# Editing a minibinder against a DUF4176 protein

The target is a DUF4176 domain-containing protein from Bacillota, possibly a single domain of it.

Target sequence: MKSIGSIVYLADGNQKIMIINVGPVVEKDGKEYYFDYTGCIYPEGVNPEQVYYFNNEDIDEVIFDGYLDDDGKRLIELFTNWKNNKNKKIEKGNVEEFNNSIPRKKGWGFEW

Starting binder, 86 residues: DDDDAGALSIAELLALIRAILRALGLSDPEFQYNPFDDDDGDVTRRIEVRARPADDDDDDIYFVFPTYTFNAATGESSLTLIIIRR

Predicted complex (target, then binder):
Amino acid sequence: MKSIGSIVYLADGNQKIMIINVGPVVEKDGKEYYFDYTGCIYPEGVNPEQVYYFNNEDIDEVIFDGYLDDDGKRLIELFTNWKNNKNKKIEKGNVEEFNNSIPRKKGWGFEW
Amino acid sequence: DDDDAGALSIAELLALIRAILRALGLSDPEFQYNPFDDDDGDVTRRIEVRARPADDDDDDIYFVFPTYTFNAATGESSLTLIIIRR
Repeated sequence: MKSIGSIVYLADGNQKIMIINVGPVVEKDGKEYYFDYTGCIYPEGVNPEQVYYFNNEDIDEVIFDGYLDDDGKRLIELFTNWKNNKNKKIEKGNVEEFNNSIPRKKGWGFEW
Repeated sequence: DDDDAGALSIAELLALIRAILRALGLSDPEFQYNPFDDDDGDVTRRIEVRARPADDDDDDIYFVFPTYTFNAATGESSLTLIIIRR
């Protein structure tokens, strides 16, 4: 698990994403899914219109490891314990269900 | 007037928030919350909600940030909503 403030690239994406939350559950239309992370676009930061949910397996490259102390480790431990609880009924989501697309830089100077 | 001394469950809290959003004329809520908490008896839940006006002609998006607290020592609870129109 990566800490809040870590900066990554996602698979199929070329935009830097900063991790801003660990262990979100997203609920829409009576369907609930959990993810490992909530992210925002780096360097712009938190924008409610540009919020991305993803998992460890979606990370292609870690650019920067965020600050991590005992408080951050406790947060990750709480989520990890919840995630591994056999009695939980919330399934893991995937990026395709709650994100229209992974952010990508537009090419410039060329038509395709 | 039941003698309910416990914290709201996350399911009960979301149901209460939905009722409030409907009363405010907001629909189609999308919730984000963390499902885990410390086991010290006190509860603090910060939830993020994205919702739209029920009026189909209105493209506004409302962001709602409920904060729920429960104090195990006193049995007191609170729910505060901050609402931002974008």

The binder's first strand pairs with a target strand, Phe31 and Tyr33 making backbone hydrogen bonds to target Glu27 and Val25. In the following loop, Pro35 and Phe36 rest against the target's helical residues, including Trp82. Binder Arg18, Asp38 and Arg86 form salt bridges with target Glu27, Arg74 and Glu49, respectively.

Every structure and binding outcome here is computed, not measured. Each mutant edits the baseline, the best binder so far, and its edits carry forward only if it becomes the new baseline.

## 1. Arginine 18 to glutamine, phenylalanine 31 to glutamine

Let's talk about these glutamines: they are predicted to hurt binding badly. Both original residues engage target Glu27, Arg18 by charge and Phe31 by backbone pairing and packing. Glutamine offers neither charge nor ring, which may explain why no reliable complex emerges.

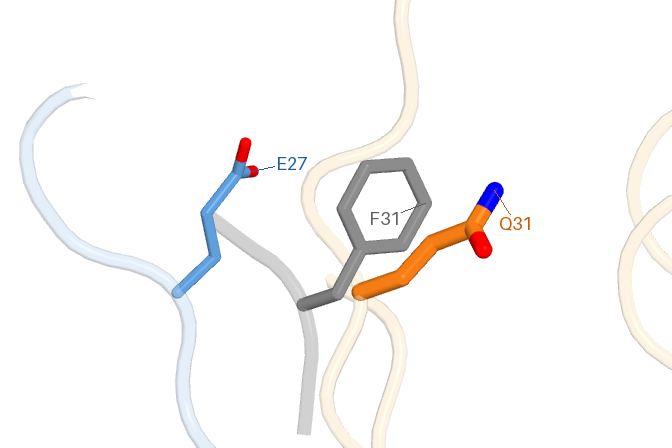
Phenylalanine 31 to glutamine beside target Glu27, with the old side chain gray, the new one orange and target residues blue. Throughout, dashed lines are the polar contacts of just the one model drawn; the text counts only contacts that most of the models share.

## 2. Phenylalanine 31 to valine, tyrosine 33 to phenylalanine

Due to these edits, the modelled interaction is severely undermined, leaving the binder's position uncertain. Valine has less surface to lay against target Glu27, and phenylalanine lacks the hydroxyl with which Tyr33 presumably bonds to target Glu32. Either could matter.

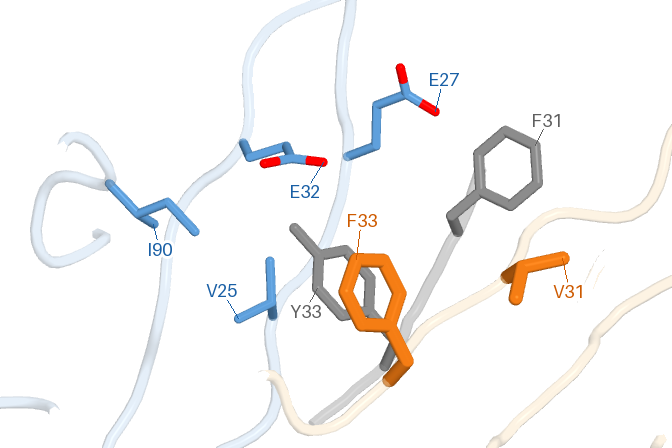
Tyrosine 33 to phenylalanine and phenylalanine 31 to valine, with target Val25, Glu27 and Glu32.

## 3. Leucine 14 to lysine, phenylalanine 31 to arginine

This mutant's affinity is estimated to be far below the baseline's, with no dependable placement. Arginine might seem to suit target Glu27, but it replaces the ring packed there. Leu14 has no stable target contact, so lysine might instead disturb the binder's fold.

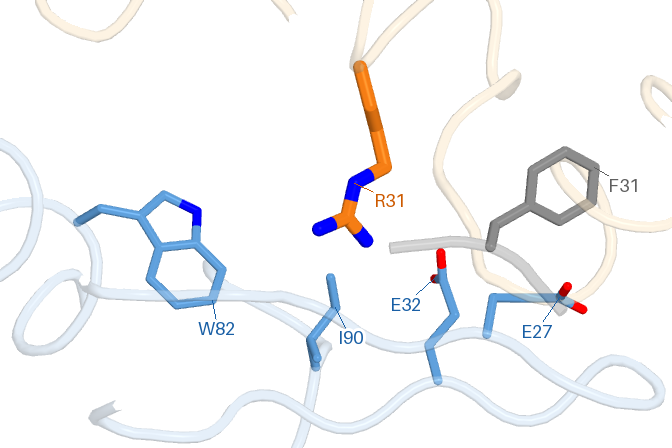
Phenylalanine 31 to arginine, overlaid on the earlier pose, near target Glu27 and Trp82.

## 4. Phenylalanine 31 to aspartate, proline 35 to lysine

Consider these two charges: they are expected to hurt binding greatly, and no convincing complex forms. Aspartate could repel target Glu27, while lysine brings charge to where Pro35 touches the target's hydrophobic Val25 and Trp82.

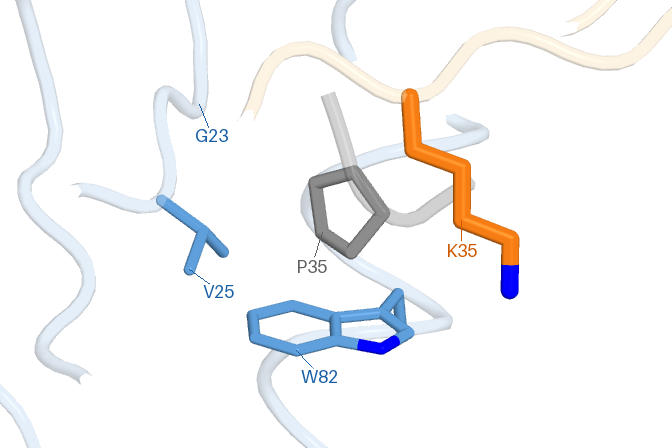
Proline 35 to lysine, overlaid on the earlier pose, with target Gly23, Val25 and Trp82.

## 5. Phenylalanine 36 to tyrosine, aspartate 38 to serine

With these edits, the predicted interaction is essentially undisturbed, and the baseline stands. Tyr36 keeps the packing against target Gly23, Leu75, Leu78 and Phe79, loses Trp82, and hydrogen-bonds to the Val22 backbone. Ser38 gives up the bridge to target Arg74 and only grazes Leu78. Gains and losses may cancel.

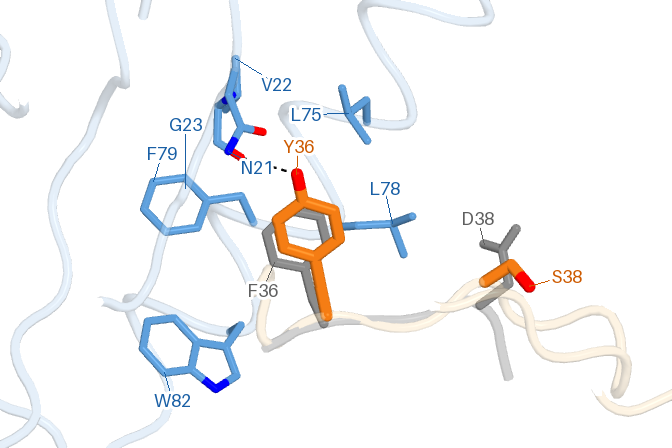
Phenylalanine 36 to tyrosine and aspartate 38 to serine, with target Val22, Leu78 and Phe79.

## 6. Valine 43 to histidine, valine 49 to isoleucine

The estimated affinity falls far below the baseline's, and the binder has no trustworthy position. Neither valine, both in the second strand, consistently touches the target, so contacts do not explain this.

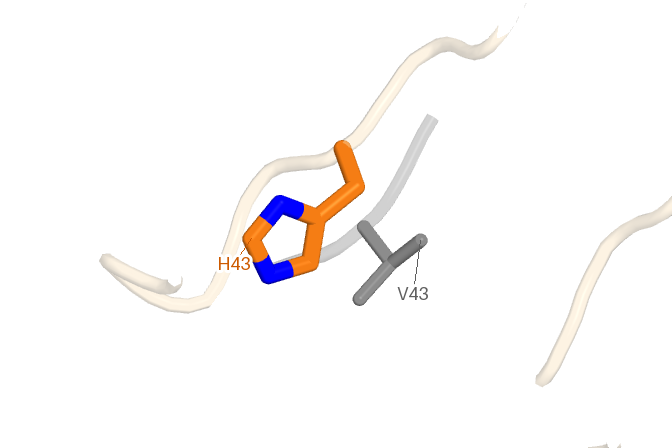
Valine 43 to histidine, with no target residue close enough to draw.

## 7. Glutamate 30 to aspartate, proline 35 to methionine

Let's talk about this pair: it sharply hurts predicted binding, and the arrangement becomes uncertain. Aspartate shortens the side chain lying against target Lys28. Methionine is hydrophobic enough for target Val25 and Trp82, but lacks the proline ring that may shape the binder's loop.

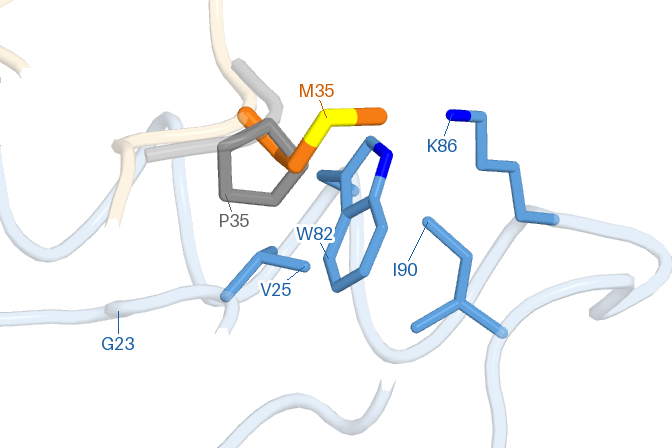
Proline 35 to methionine, with target Val25, Trp82 and Ile90.

## 8. Arginine 18 to lysine, glutamine 32 to glutamate

Due to these edits, the modelled interaction is reinforced, and this mutant becomes the baseline. Lys18 preserves the bridge to target Glu27. Binder Glu32 keeps glutamine's packing on target Pro24 and Tyr53 and adds hydrogen bonds to Asn21, Thr38 and Tyr53. A carboxylate accepts such bonds well, making it the likelier contributor.

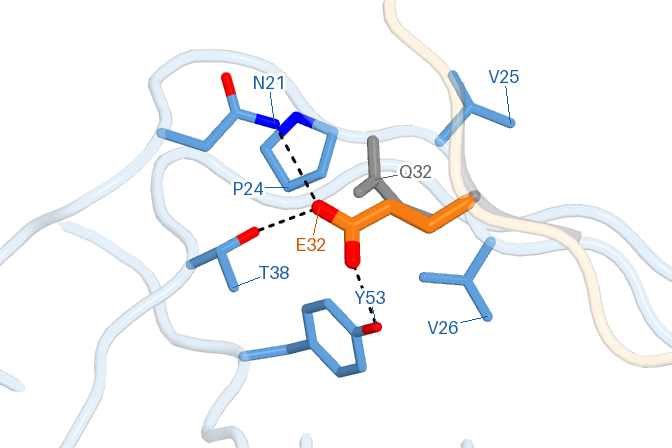
Glutamine 32 to glutamate, with target Asn21, Pro24, Thr38 and Tyr53.

## 9. Glutamate 32 to lysine, phenylalanine 36 to valine

This mutant's affinity is estimated to be much lower than the baseline's, with no credible pose. Lysine cannot accept the hydrogen bonds that glutamate does, and valine is probably too small to span the target patch from Leu75 to Trp82.

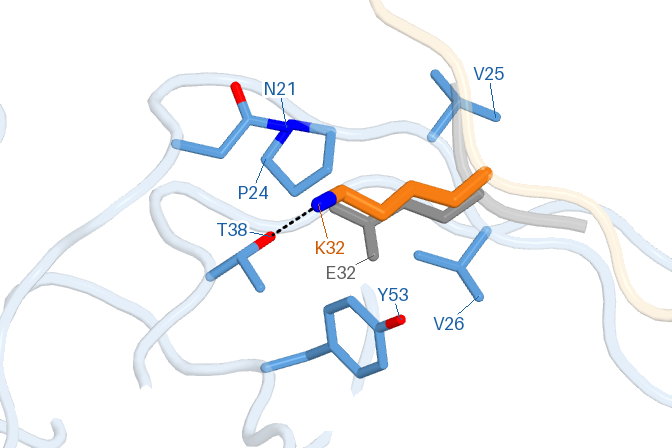
Glutamate 32 to lysine, with target Asn21, Thr38 and Tyr53.

## 10. Glutamate 30 to methionine, isoleucine 61 to arginine

Consider these edits: they are predicted to help binding, and both enter the baseline. Met30 still lies against target Lys28, and its long nonpolar chain also reaches Val26 and Phe110. Arg61 leans on target Trp112, whereas isoleucine had no lasting contact. Binder Asp28 also gains a bridge to target Lys28. The credit cannot be divided.

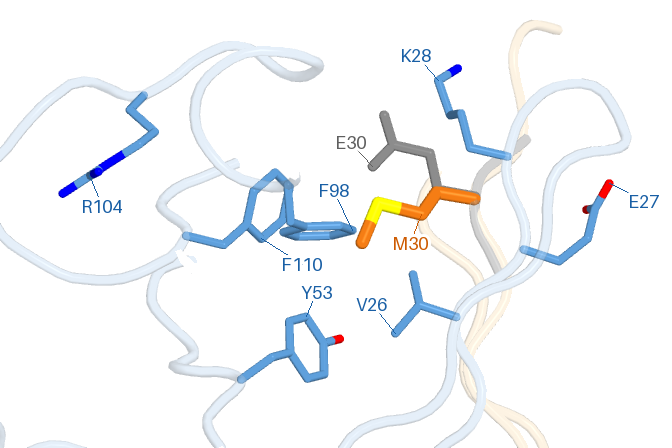
Glutamate 30 to methionine, with target Val26, Lys28 and Phe110.

## 11. Alanine 19 to arginine, arginine 46 to proline

Due to these edits, the computed interaction is greatly weakened. Neither position holds a target contact before or after, and the few contacts gained elsewhere do not explain the drop. Proline, lacking a backbone NH, may disrupt the binder's second strand.

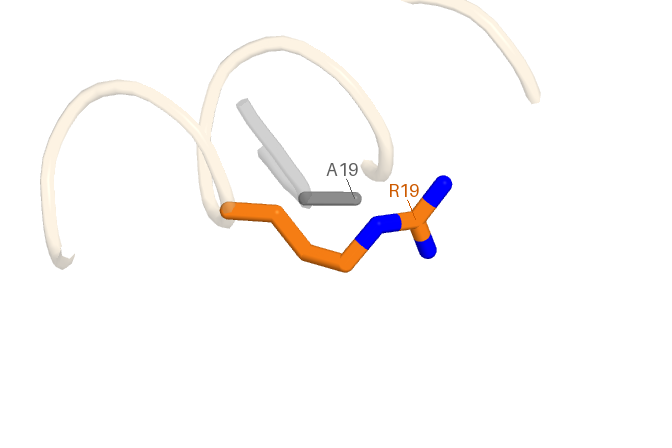
Alanine 19 to arginine, with no target residue within drawing range.

## 12. Phenylalanine 31 to leucine, phenylalanine 63 to tyrosine

The estimated affinity is lower than the baseline's. Leu31 keeps the backbone bond to target Glu27 but loses the packing. Where Phe63 touches target Pro48, Glu49 and Trp112, tyrosine retains only Pro48. Both edits reduce packing, a plausible cause.

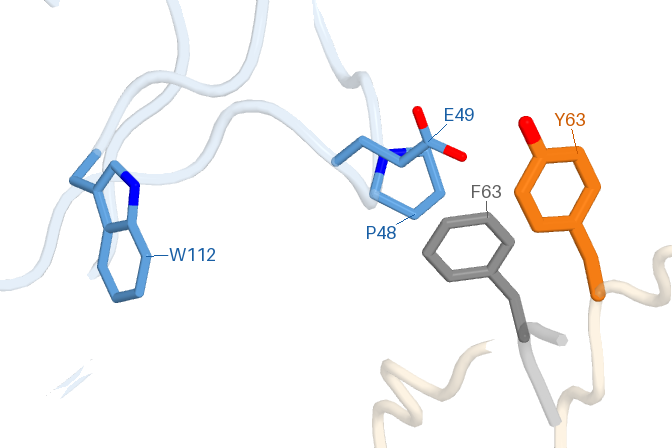
Phenylalanine 63 to tyrosine, with target Pro48, Glu49 and Trp112.

## 13. Arginine 52 to histidine, arginine 86 to lysine

Let's talk about replacing these arginines: predicted binding suffers greatly. His52 loses the contact with target Trp112, and Lys86, though still positive, loses the bridge to target Glu49. Arginine's reach may matter at either site. Binder Met30 and Phe31 also lose some packing.

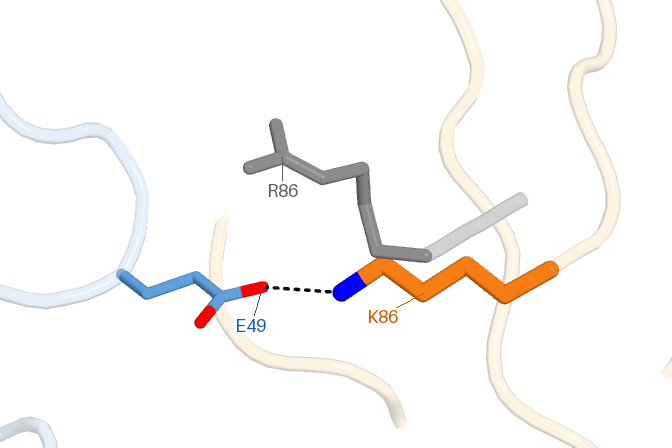
Arginine 86 to lysine beside target Glu49, with the old binder overlaid on the new pose.

## 14. Methionine 30 to valine, proline 35 to tryptophan

Due to these edits, the modelled interaction is badly undermined. Val30 keeps target Lys28 but misses Val26 and Phe110. Trp35 trades target Val25 for Gly23, Leu78 and Phe79, while neighboring Asn34 loses its bonds to the target backbone. The bulky ring may displace the loop.

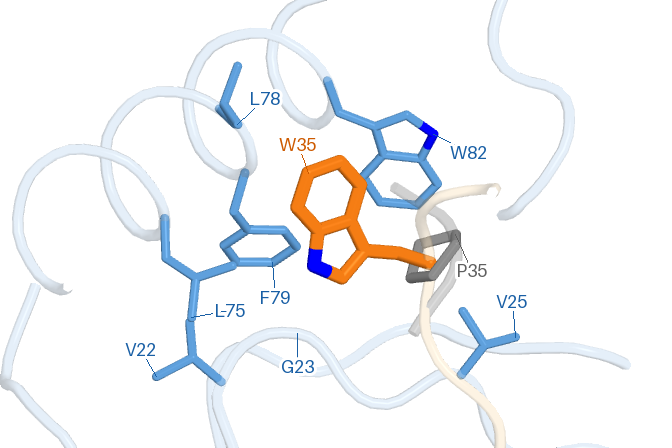
Proline 35 to tryptophan, with target Val25, Leu78, Phe79 and Trp82.

## 15. Lysine 18 to arginine, proline 66 to alanine

This mutant's affinity is estimated to be higher than the baseline's, so both edits are kept. The restored Arg18 bridges to target Glu27 just as lysine does, and position 66 stays off the interface. Contacts do not explain the gain, though alanine may suit the binder's third strand better.

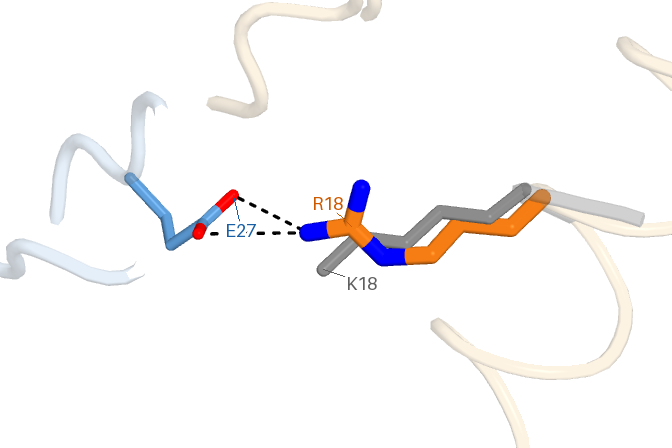
Lysine 18 to arginine beside target Glu27.

## 16. Phenylalanine 36 to methionine, phenylalanine 65 to aspartate

Consider removing these rings: it is expected to hurt binding. Met36 holds target Leu78 and Phe79 but loses Gly23, Leu75 and Trp82, suggesting that a broad ring covers this patch better. Asp65 loses a glancing contact with target Pro48, and binder Asp28 lets go of target Lys28.

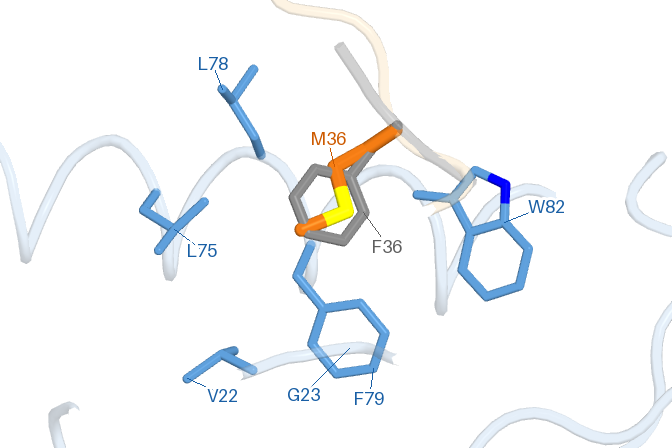
Phenylalanine 36 to methionine, with target Leu75, Leu78, Phe79 and Trp82.

## 17. Asparagine 34 to tyrosine, proline 35 to tyrosine

Due to these tyrosines, the predicted interaction is much weaker. Tyr34 still bonds to target Asn21, but no longer to the backbone of Val22 and Gly23. Tyr35 adds contacts with target Ile90 and Glu32, yet binder Glu32 loses target Asn21, and Asp38 loses target Arg74. Extra bulk seems to cost well-placed polar bonds.

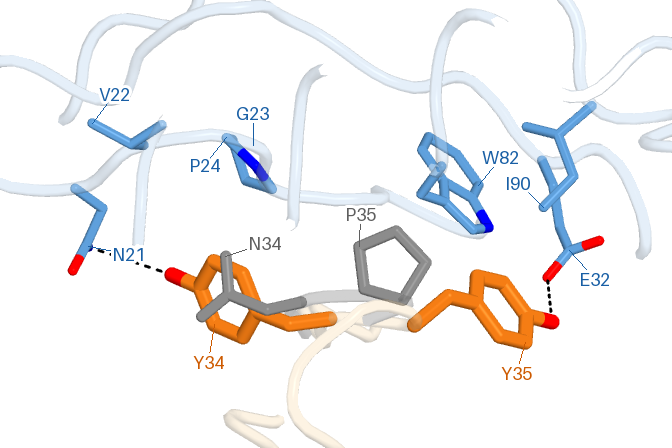
Asparagine 34 to tyrosine and proline 35 to tyrosine, with target Asn21, Gly23 and Trp82.

## What this target wants

The best design is mutant 15, predicted to bind far better than the start and with a confidently modelled interface. Its net edits are glutamate 30 to methionine, glutamine 32 to glutamate, isoleucine 61 to arginine and proline 66 to alanine.

Final sequence: DDDDAGALSIAELLALIRAILRALGLSDPMFEYNPFDDDDGDVTRRIEVRARPADDDDDDRYFVFATYTFNAATGESSLTLIIIRR

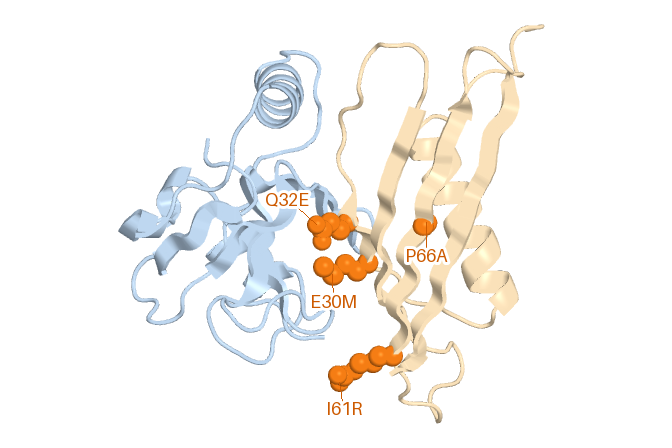
The final complex, target pale blue and binder pale orange, with side chains that differ from the start as orange spheres.

Because edits came in pairs, each preference is an inference. Along the binder's first strand, the predictions favor a long nonpolar residue at 30 for target Val26 and Phe110, phenylalanine at 31 against Glu27, a carboxylate at 32 for Asn21, Thr38 and Tyr53, and tyrosine at 33 against Val25. In the loop, they favor Asn34, Pro35 and an aromatic ring at 36 for the target's helical patch. Around the edges, they favor a positive charge at 18 for target Glu27, Arg61 and Phe63 against Trp112, and Arg86 for Glu49.

The predictions argue against replacing Phe31 or Pro35, shortening residue 30, reversing the charge at 32, losing the ring at 36, or assuming that the binder's second strand can be changed freely.